# Mutating an antibody Fv against Burkholderia Gp65

A tyrosine near the end of a helix, flanked by a leucine and a tryptophan, marks the site on Burkholderia Gp65 where this antibody Fv was modelled. All structures and binding outcomes described here were computed, and none was measured.

Target sequence: MSEIACIELSSVPEPLRAIAASRVDDVSGDRLVAFTGCPVIGREADHGEIEFSFPRGVDLRESFIDWMLYWGIPFRVFM

Starting Fv: VH: QVQLVQSGAEVKKPGSSVKVSCKASGGTYDYPAIHWVRQAPGQGLEWIGRIVPVLDSTNYNQKFKGRATITADKSTSTAYMELSSLRSEDTAVYYCARMENSGGYDTVYWGQGTLVTVSS VL: QIQLTQSPSSLSASVGDRVTITCSASSSVLPPYWYQQKPGKAPKAWIYYTSSLVSGVPSRFSGSGSGTDYTLTISSLQPEDFATYYCQQGYKAPWTFGGGTKVEIK

Binder residues carry HC (heavy chain) or LC (light chain), and residues without a chain label belong to the target. Numbering is sequential along each chain, not an antibody scheme.

In the starting model, LC L30, LC P31 and LC Y33 gathered around the target's Y70 and W71, while LC Y49 lay against P13, P15, L16 and W71. HC R50 formed salt bridges with E62 and D66, supported by hydrogen bonds from HC S57 and HC N59. HC L55 covered a hydrophobic patch of F54, I65, F75 and V77. Each round was compared with the baseline, the best design up to that point.

## Round 1: HC P32→Y

Following HC P32→Y, the complex showed improved predicted binding. The proline in HC CDR1 had rested on target F75, whereas the tyrosine found no consistent partner. Nearby, HC Y29 and HC Y31 gained hydrogen bonds to the backbones of F75 and V77, respectively, although HC L55 lost F54 and LC Y49 lost P15. The benefit may have been indirect, with removal of the rigid proline letting the loop settle differently. The mutation entered the baseline.

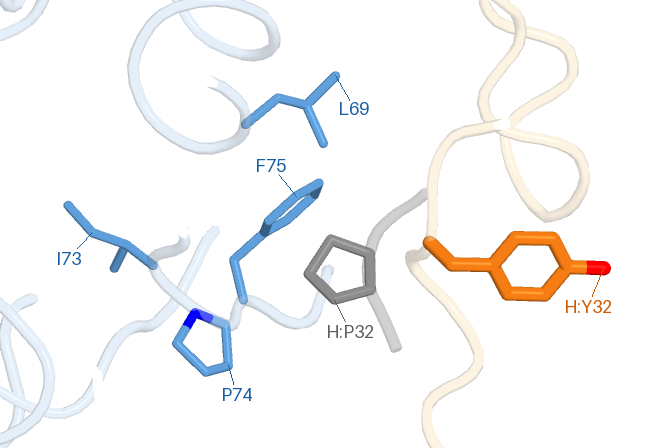
HC P32→Y near target L69, I73, P74 and F75, with the old side chain gray, the new one orange and target residues blue. Here and below, any dashes link polar atoms that lie close in one sampled model; the discussion ignores those that don't recur across predictions.

## Round 2: HC A33→G

The HC A33→G mutant preserved predicted binding. Without its methyl group, this CDR1 position only grazed target L69. HC H35 took up contact with L69, HC M99 with Y70 and LC Y49 with P15, while HC Y29 and HC N101 lost hydrogen bonds to the target backbone. These changes apparently balanced, and the baseline kept alanine.

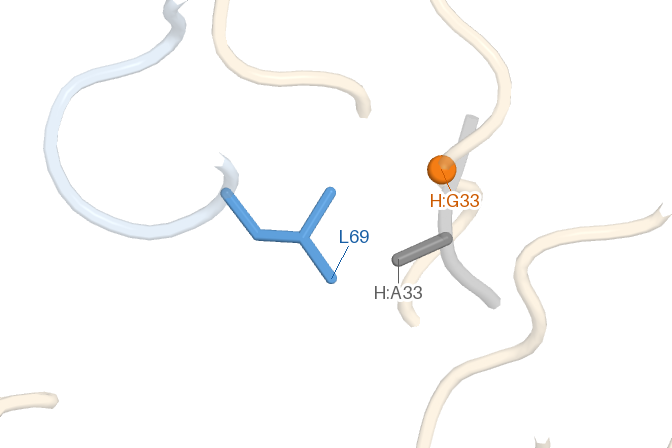
HC A33→G beside target L69.

## Round 3: LC Q89→V

For LC Q89→V, predicted affinity went sharply down. The glutamine in LC CDR3 had only brushed target Y70, yet the mutant could not be placed reliably on the target. So little contact does not explain the loss, though the glutamine may have supported the surrounding loops. The mutation was dropped.

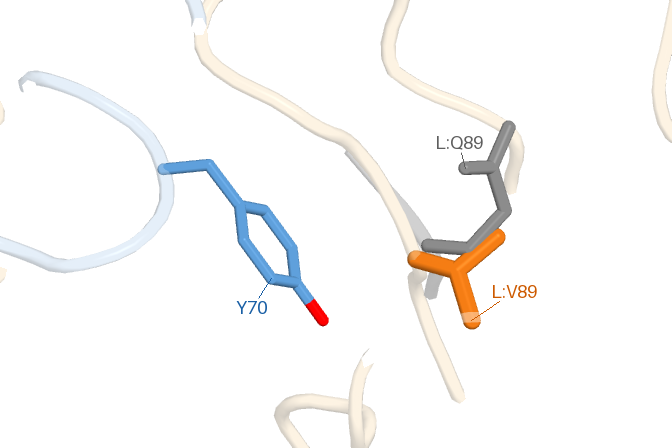
LC Q89→V near target Y70, with the variant laid onto the earlier pose.

## Round 4: LC Y91→Q

After LC Y91→Q, modelled binding was impaired. This CDR3 tyrosine had packed against target G37, and the mutant's binding position was uncertain. Glycine leaves its backbone accessible to a flat ring, which a flexible glutamine would probably cover less well. The tyrosine stayed.

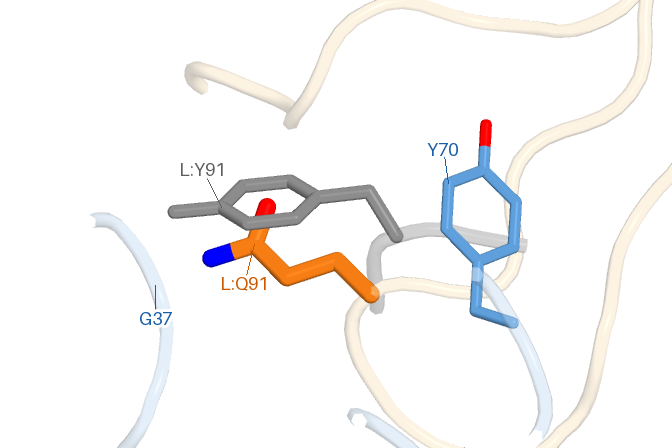
LC Y91→Q with target G37 and Y70.

## Round 5: HC A33→G/HC D106→P

The HC A33→G/HC D106→P mutant had enhanced predicted binding. In CDR3, HC D106 had lacked a steady partner, but proline packed against target P13 and W71. HC G33 again only skimmed L69. HC Y32 gained P74, HC L55 regained F54 and HC N101 bonded to the S11 backbone, while HC Y29 and HC Y31 lost their hydrogen bonds.

Because the glycine alone had been neutral, the proline probably drove the gain, by itself or in concert with it. A nonpolar ring should suit P13 and W71 better than a carboxylate. Both mutations were carried forward.

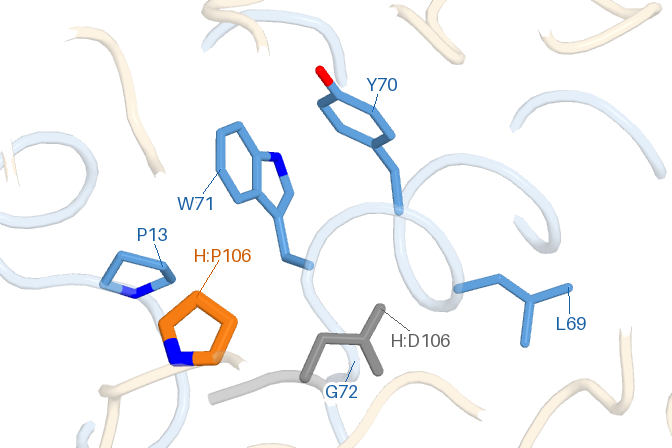
HC D106→P with target P13, L69, Y70, W71 and G72.

## Round 6: HC S57→M

Computed affinity fell with HC S57→M. The CDR2 serine had hydrogen-bonded to target E62, while methionine leaned on I65 instead. At this acidic part of the site, added hydrophobic contact apparently did not repay the lost polar bond. The serine was retained.

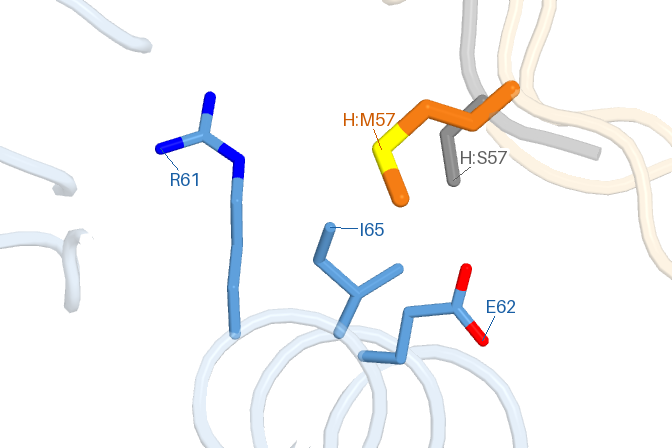
HC S57→M near target R61, E62 and I65.

## Round 7: HC M99→R

Following HC M99→R, predicted binding was essentially unchanged. The CDR3 methionine had lightly touched target L69, Y70 and G72. Arginine packed against Y70 and G72 and bonded to the Y70 backbone, while HC H35 gained L69 and HC P106 lost W71. The cost of partly burying a charge may have offset the closer fit. The baseline stood.

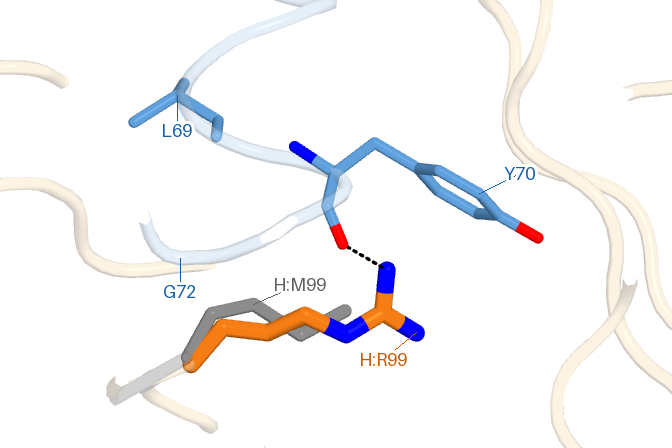
HC M99→R with target L69, Y70 and G72.

## Round 8: HC R50→N/HC G104→L

In the HC R50→N/HC G104→L mutant, predicted binding was greatly diminished. HC R50 in CDR2 had paired with target E62 and D66 and rested on L69, while HC G104 in CDR3 had shared a backbone hydrogen bond with S10. No dependable model of the mutant complex emerged. Asparagine cannot form those salt bridges, and leucine might obstruct a close backbone approach, but the two effects were not separated. Neither mutation was kept.

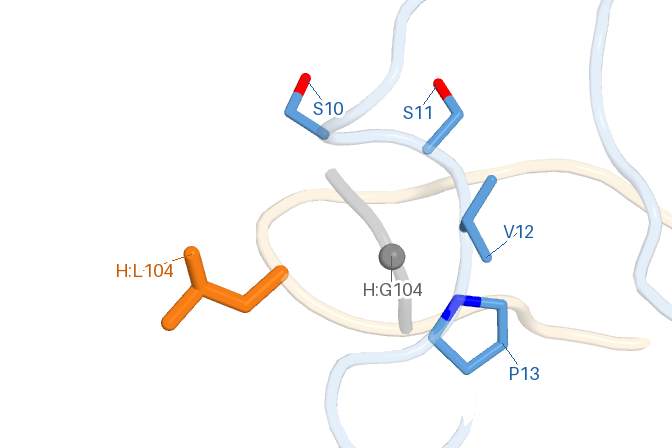
HC G104→L overlaid on the earlier pose, beside target S10, S11, V12 and P13.

## Round 9: HC G33→T

The affinity prediction for HC G33→T pointed steeply down. Glycine had made only marginal contact with target L69, and the threonine variant had no convincing placement. Since alanine and glycine had performed alike, this CDR1 position probably had room for a methyl group but not a branched side chain. Glycine remained.

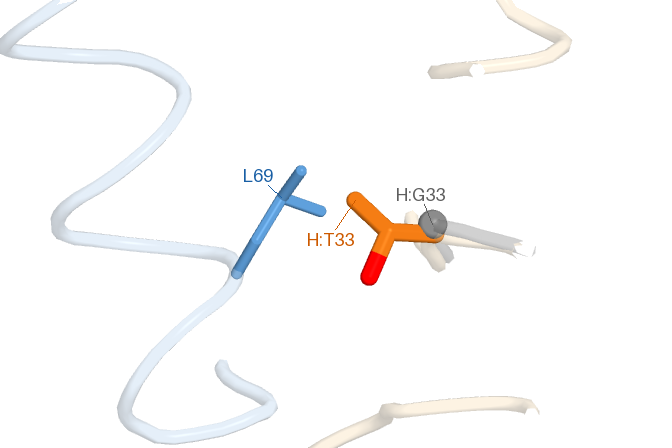
HC G33→T near target L69, superimposed on the earlier pose.

## Round 10: LC Y33→F

After LC Y33→F, the complex showed about the same predicted binding. This CDR1 position lost its hydrogen bond to the target Y70 backbone, but the ring still packed against Y70 and also reached W71. HC M99 gained contact with L69. The hydroxyl therefore seemed dispensable while the aromatic packing remained. The baseline kept tyrosine.

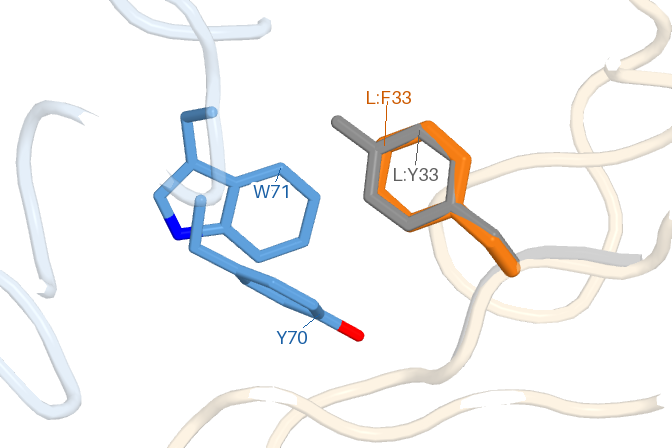
LC Y33→F beside target Y70 and W71.

## Round 11: LC G90→W

The LC G90→W mutant was predicted to bind far more weakly. Tryptophan packed against target Y70, which the CDR3 glycine had scarcely reached, and other contacts formed with G72 and D66. However, HC P106 lost P13 and W71, and LC P31 lost W71. The bulky ring may have made room for itself by shifting the Fv away from that patch. It was discarded.

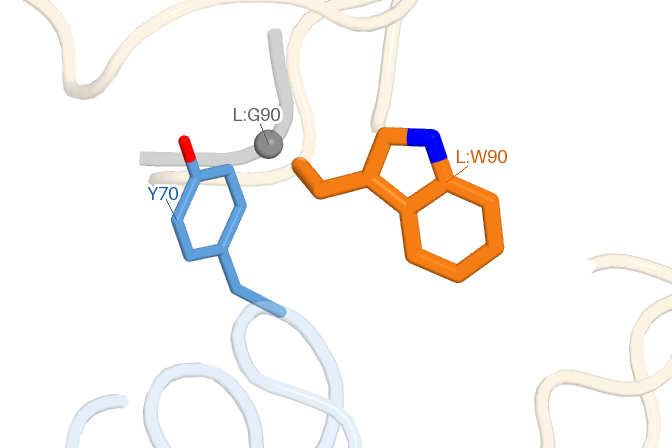
LC G90→W next to target Y70.

## Round 12: HC V52→Q/HC G103→I

For HC V52→Q/HC G103→I, expected affinity dropped markedly. In CDR2, glutamine kept valine's contact with target L69 and added F75. In CDR3, isoleucine made a backbone hydrogen bond with S10, which glycine had merely grazed. HC Y32 gained G72, and HC P106 lost W71.

These contacts do not account for the decline. A polar amide among hydrophobic residues could be costly, as could loop strain from replacing glycine, but neither mutation was tested alone. Both were set aside.

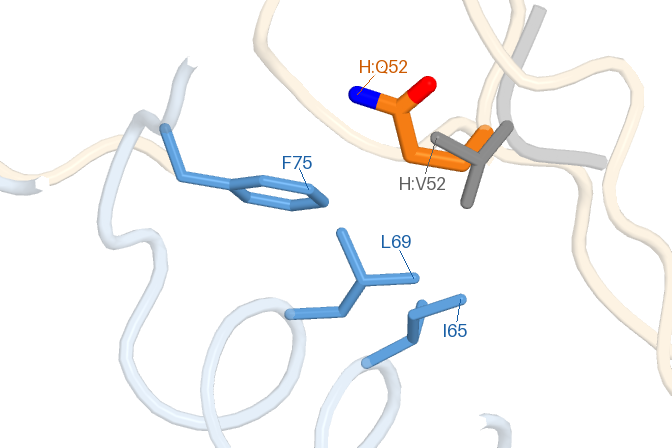
HC V52→Q with target I65, L69 and F75.

## Round 13: HC G33→V/HC V52→I

Following HC G33→V/HC V52→I, modelled binding was severely impaired. Both positions had faced target L69, with HC V52 making the closer contact, and the mutant could not be positioned with confidence. Enlarging both may have crowded the leucine. That fits the threonine result at HC position 33, although the isoleucine could also have contributed. The baseline was unchanged.

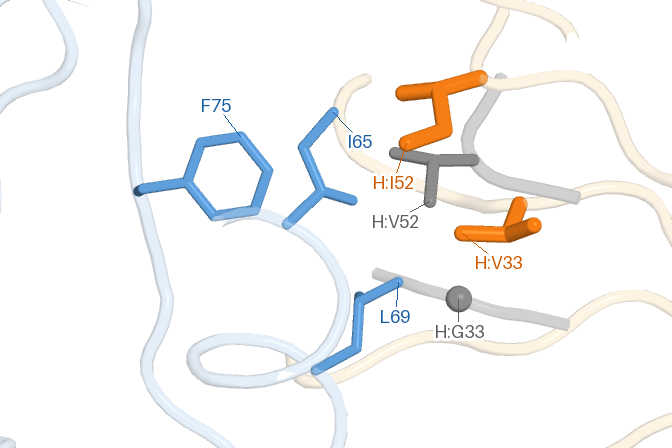
HC G33→V/HC V52→I near target I65, L69 and F75.

## Round 14: HC G103→A/LC G90→L

The HC G103→A/LC G90→L mutant had much diminished predicted binding. In the two CDR3 loops, alanine lost glycine's faint contact with target S10, and leucine still only brushed Y70. LC Y49 and LC W95 gained contacts, but HC P106 left P13 and W71, and LC P31 left W71. The same losses had accompanied LC G90→W, suggesting another problem with bulk there without clearing the alanine. Neither mutation advanced.

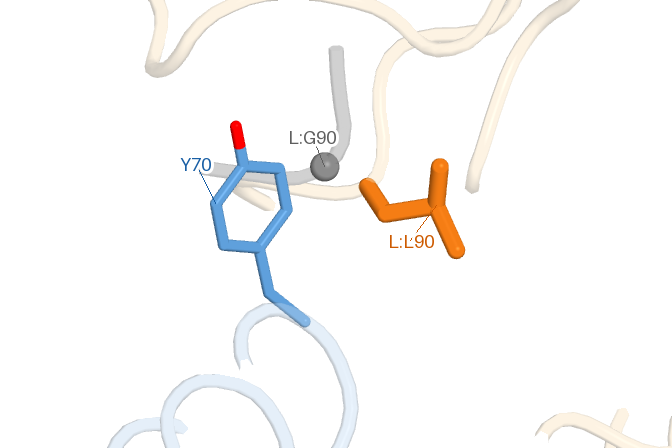
LC G90→L beside target Y70.

## Round 15: LC P31→E

Predicted affinity was far lower with LC P31→E. Glutamate kept the CDR1 proline's backbone hydrogen bond to target Y70 and its packing against W71, and added P15. LC Y49 gained P13, but HC P106 lost P13 and W71, and HC N101 lost its bond to S11. A charge probably suited this nonpolar surface poorly, and proline's rigidity may also have mattered. The proline stayed.

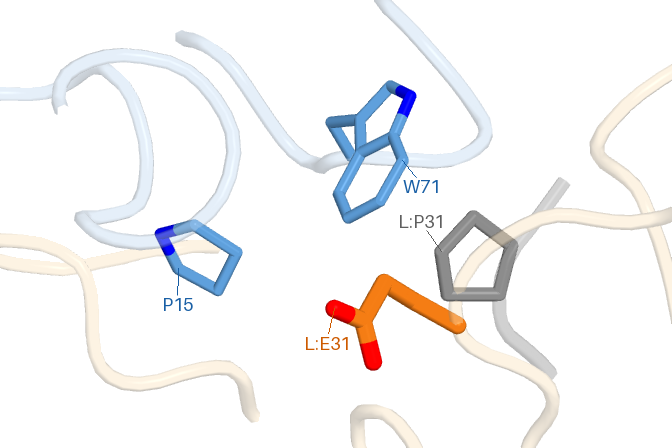
LC P31→E with target P15 and W71.

## Round 16: HC G33→D/LC Y49→H

After HC G33→D/LC Y49→H, computed binding was far poorer. HC G33 had sat near target L69, and LC Y49 in CDR2 had covered P15, L16 and W71. The mutant gave no trustworthy arrangement. Aspartate would bring size and charge beside a leucine, while histidine would offer less hydrophobic surface, so either could have been responsible. Both were rejected.

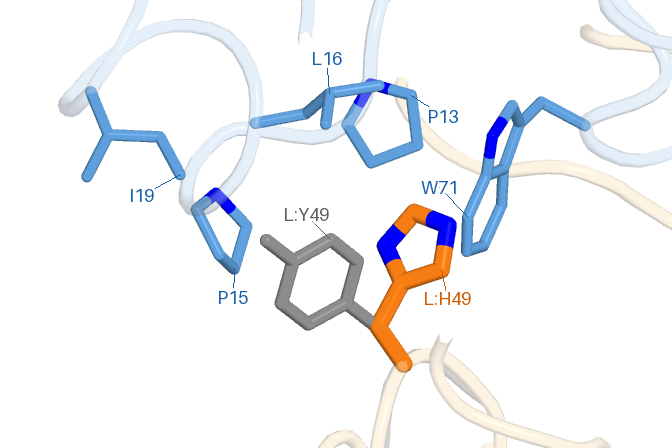
LC Y49→H laid onto the earlier pose, with target P13, P15, L16, I19 and W71.

## Round 17: HC N101→S

The HC N101→S mutant showed enhanced predicted binding. The CDR3 asparagine had bonded to the backbones of target S11 and W71 and packed against S11 and G72. Serine kept the S11 bond and traded the rest for a backbone-to-backbone bond with G72, while HC P106 lost W71. The shorter side chain may have let the two main chains align more comfortably. This mutation joined the baseline.

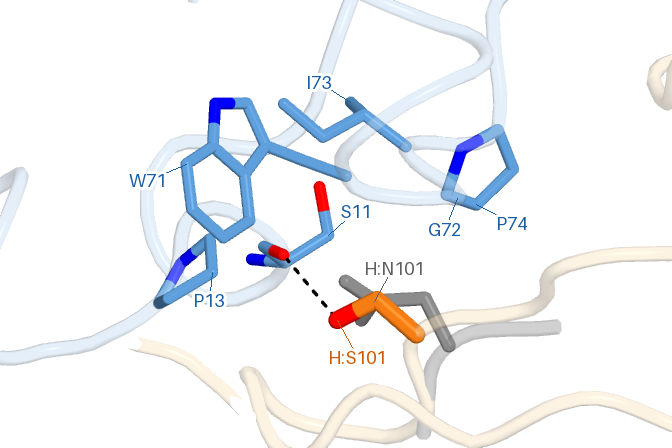
HC N101→S among target S11, P13, W71, G72, I73 and P74.

## Round 18: HC P106→Y

For HC P106→Y, the affinity prediction turned sharply down. The CDR3 proline had packed against target P13, whereas tyrosine lay against W71 instead. The larger ring apparently could not replace the P13 contact or the loop shape that proline imposed. The proline was retained.

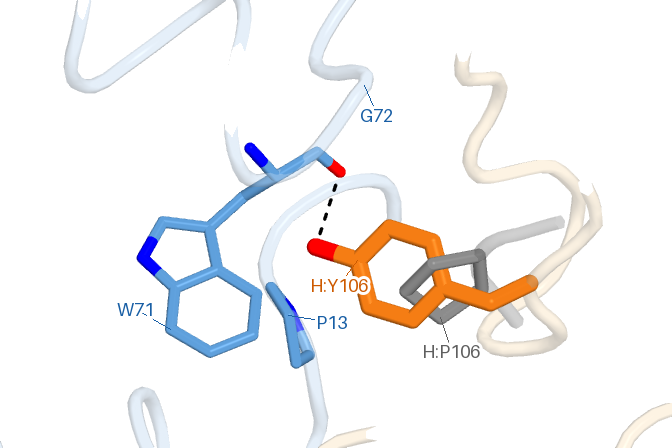
HC P106→Y near target P13, W71 and G72.

## The resulting design: HC P32→Y/HC A33→G/HC N101→S/HC D106→P

The best design was the baseline set in round 17, with its light chain unchanged. It was predicted to bind far better than the starting Fv, and its interface was modelled with confidence.

Final Fv: VH: QVQLVQSGAEVKKPGSSVKVSCKASGGTYDYYGIHWVRQAPGQGLEWIGRIVPVLDSTNYNQKFKGRATITADKSTSTAYMELSSLRSEDTAVYYCARMESSGGYPTVYWGQGTLVTVSS VL: QIQLTQSPSSLSASVGDRVTITCSASSSVLPPYWYQQKPGKAPKAWIYYTSSLVSGVPSRFSGSGSGTDYTLTISSLQPEDFATYYCQQGYKAPWTFGGGTKVEIK

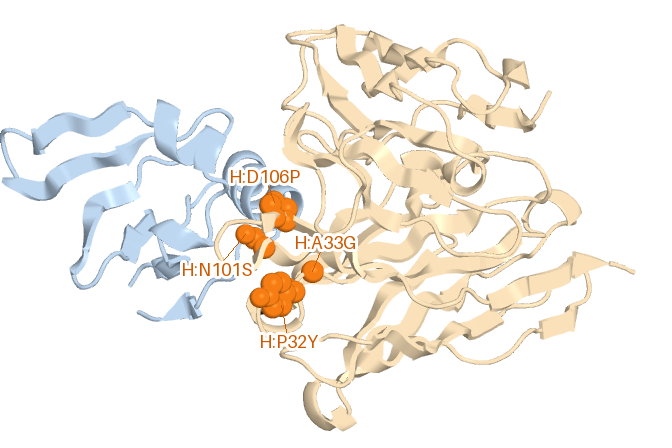
The whole final complex, with the target pale blue, the binder pale orange and side chains that differ from the start as orange spheres.

## What Gp65 wants from a binder

At the target's acidic E62 and D66, the predictions favored a positive charge with polar support, supplied by HC R50, HC S57 and HC N59. Next to them, the aliphatic HC V52 and HC L55 covered the hydrophobic surface around L69 and F75. Of these binder positions, only HC S57 was mutated alone, so the others' roles rest mainly on modelled contacts.

Around target Y70 and W71, the favored residues were largely nonpolar: LC L30, LC P31, LC Y49 and either tyrosine or phenylalanine at LC position 33. LC Y91 added a ring against G37. In HC CDR3, the models preferred compact residues, with HC S101 and HC G104 bonding to exposed target backbone and HC P106 resting on P13. In HC CDR1, tyrosine was preferred to proline at position 32.

The predictions argued against anything larger than alanine at HC position 33, bulk at LC G90 or HC P106, a negative charge at LC P31, and valine at LC Q89. Several of these positions hardly met the target, and several mutants gained contacts while losing predicted affinity. The favored binder kept small residues where space appeared tight and matched its side chains to each patch of the site.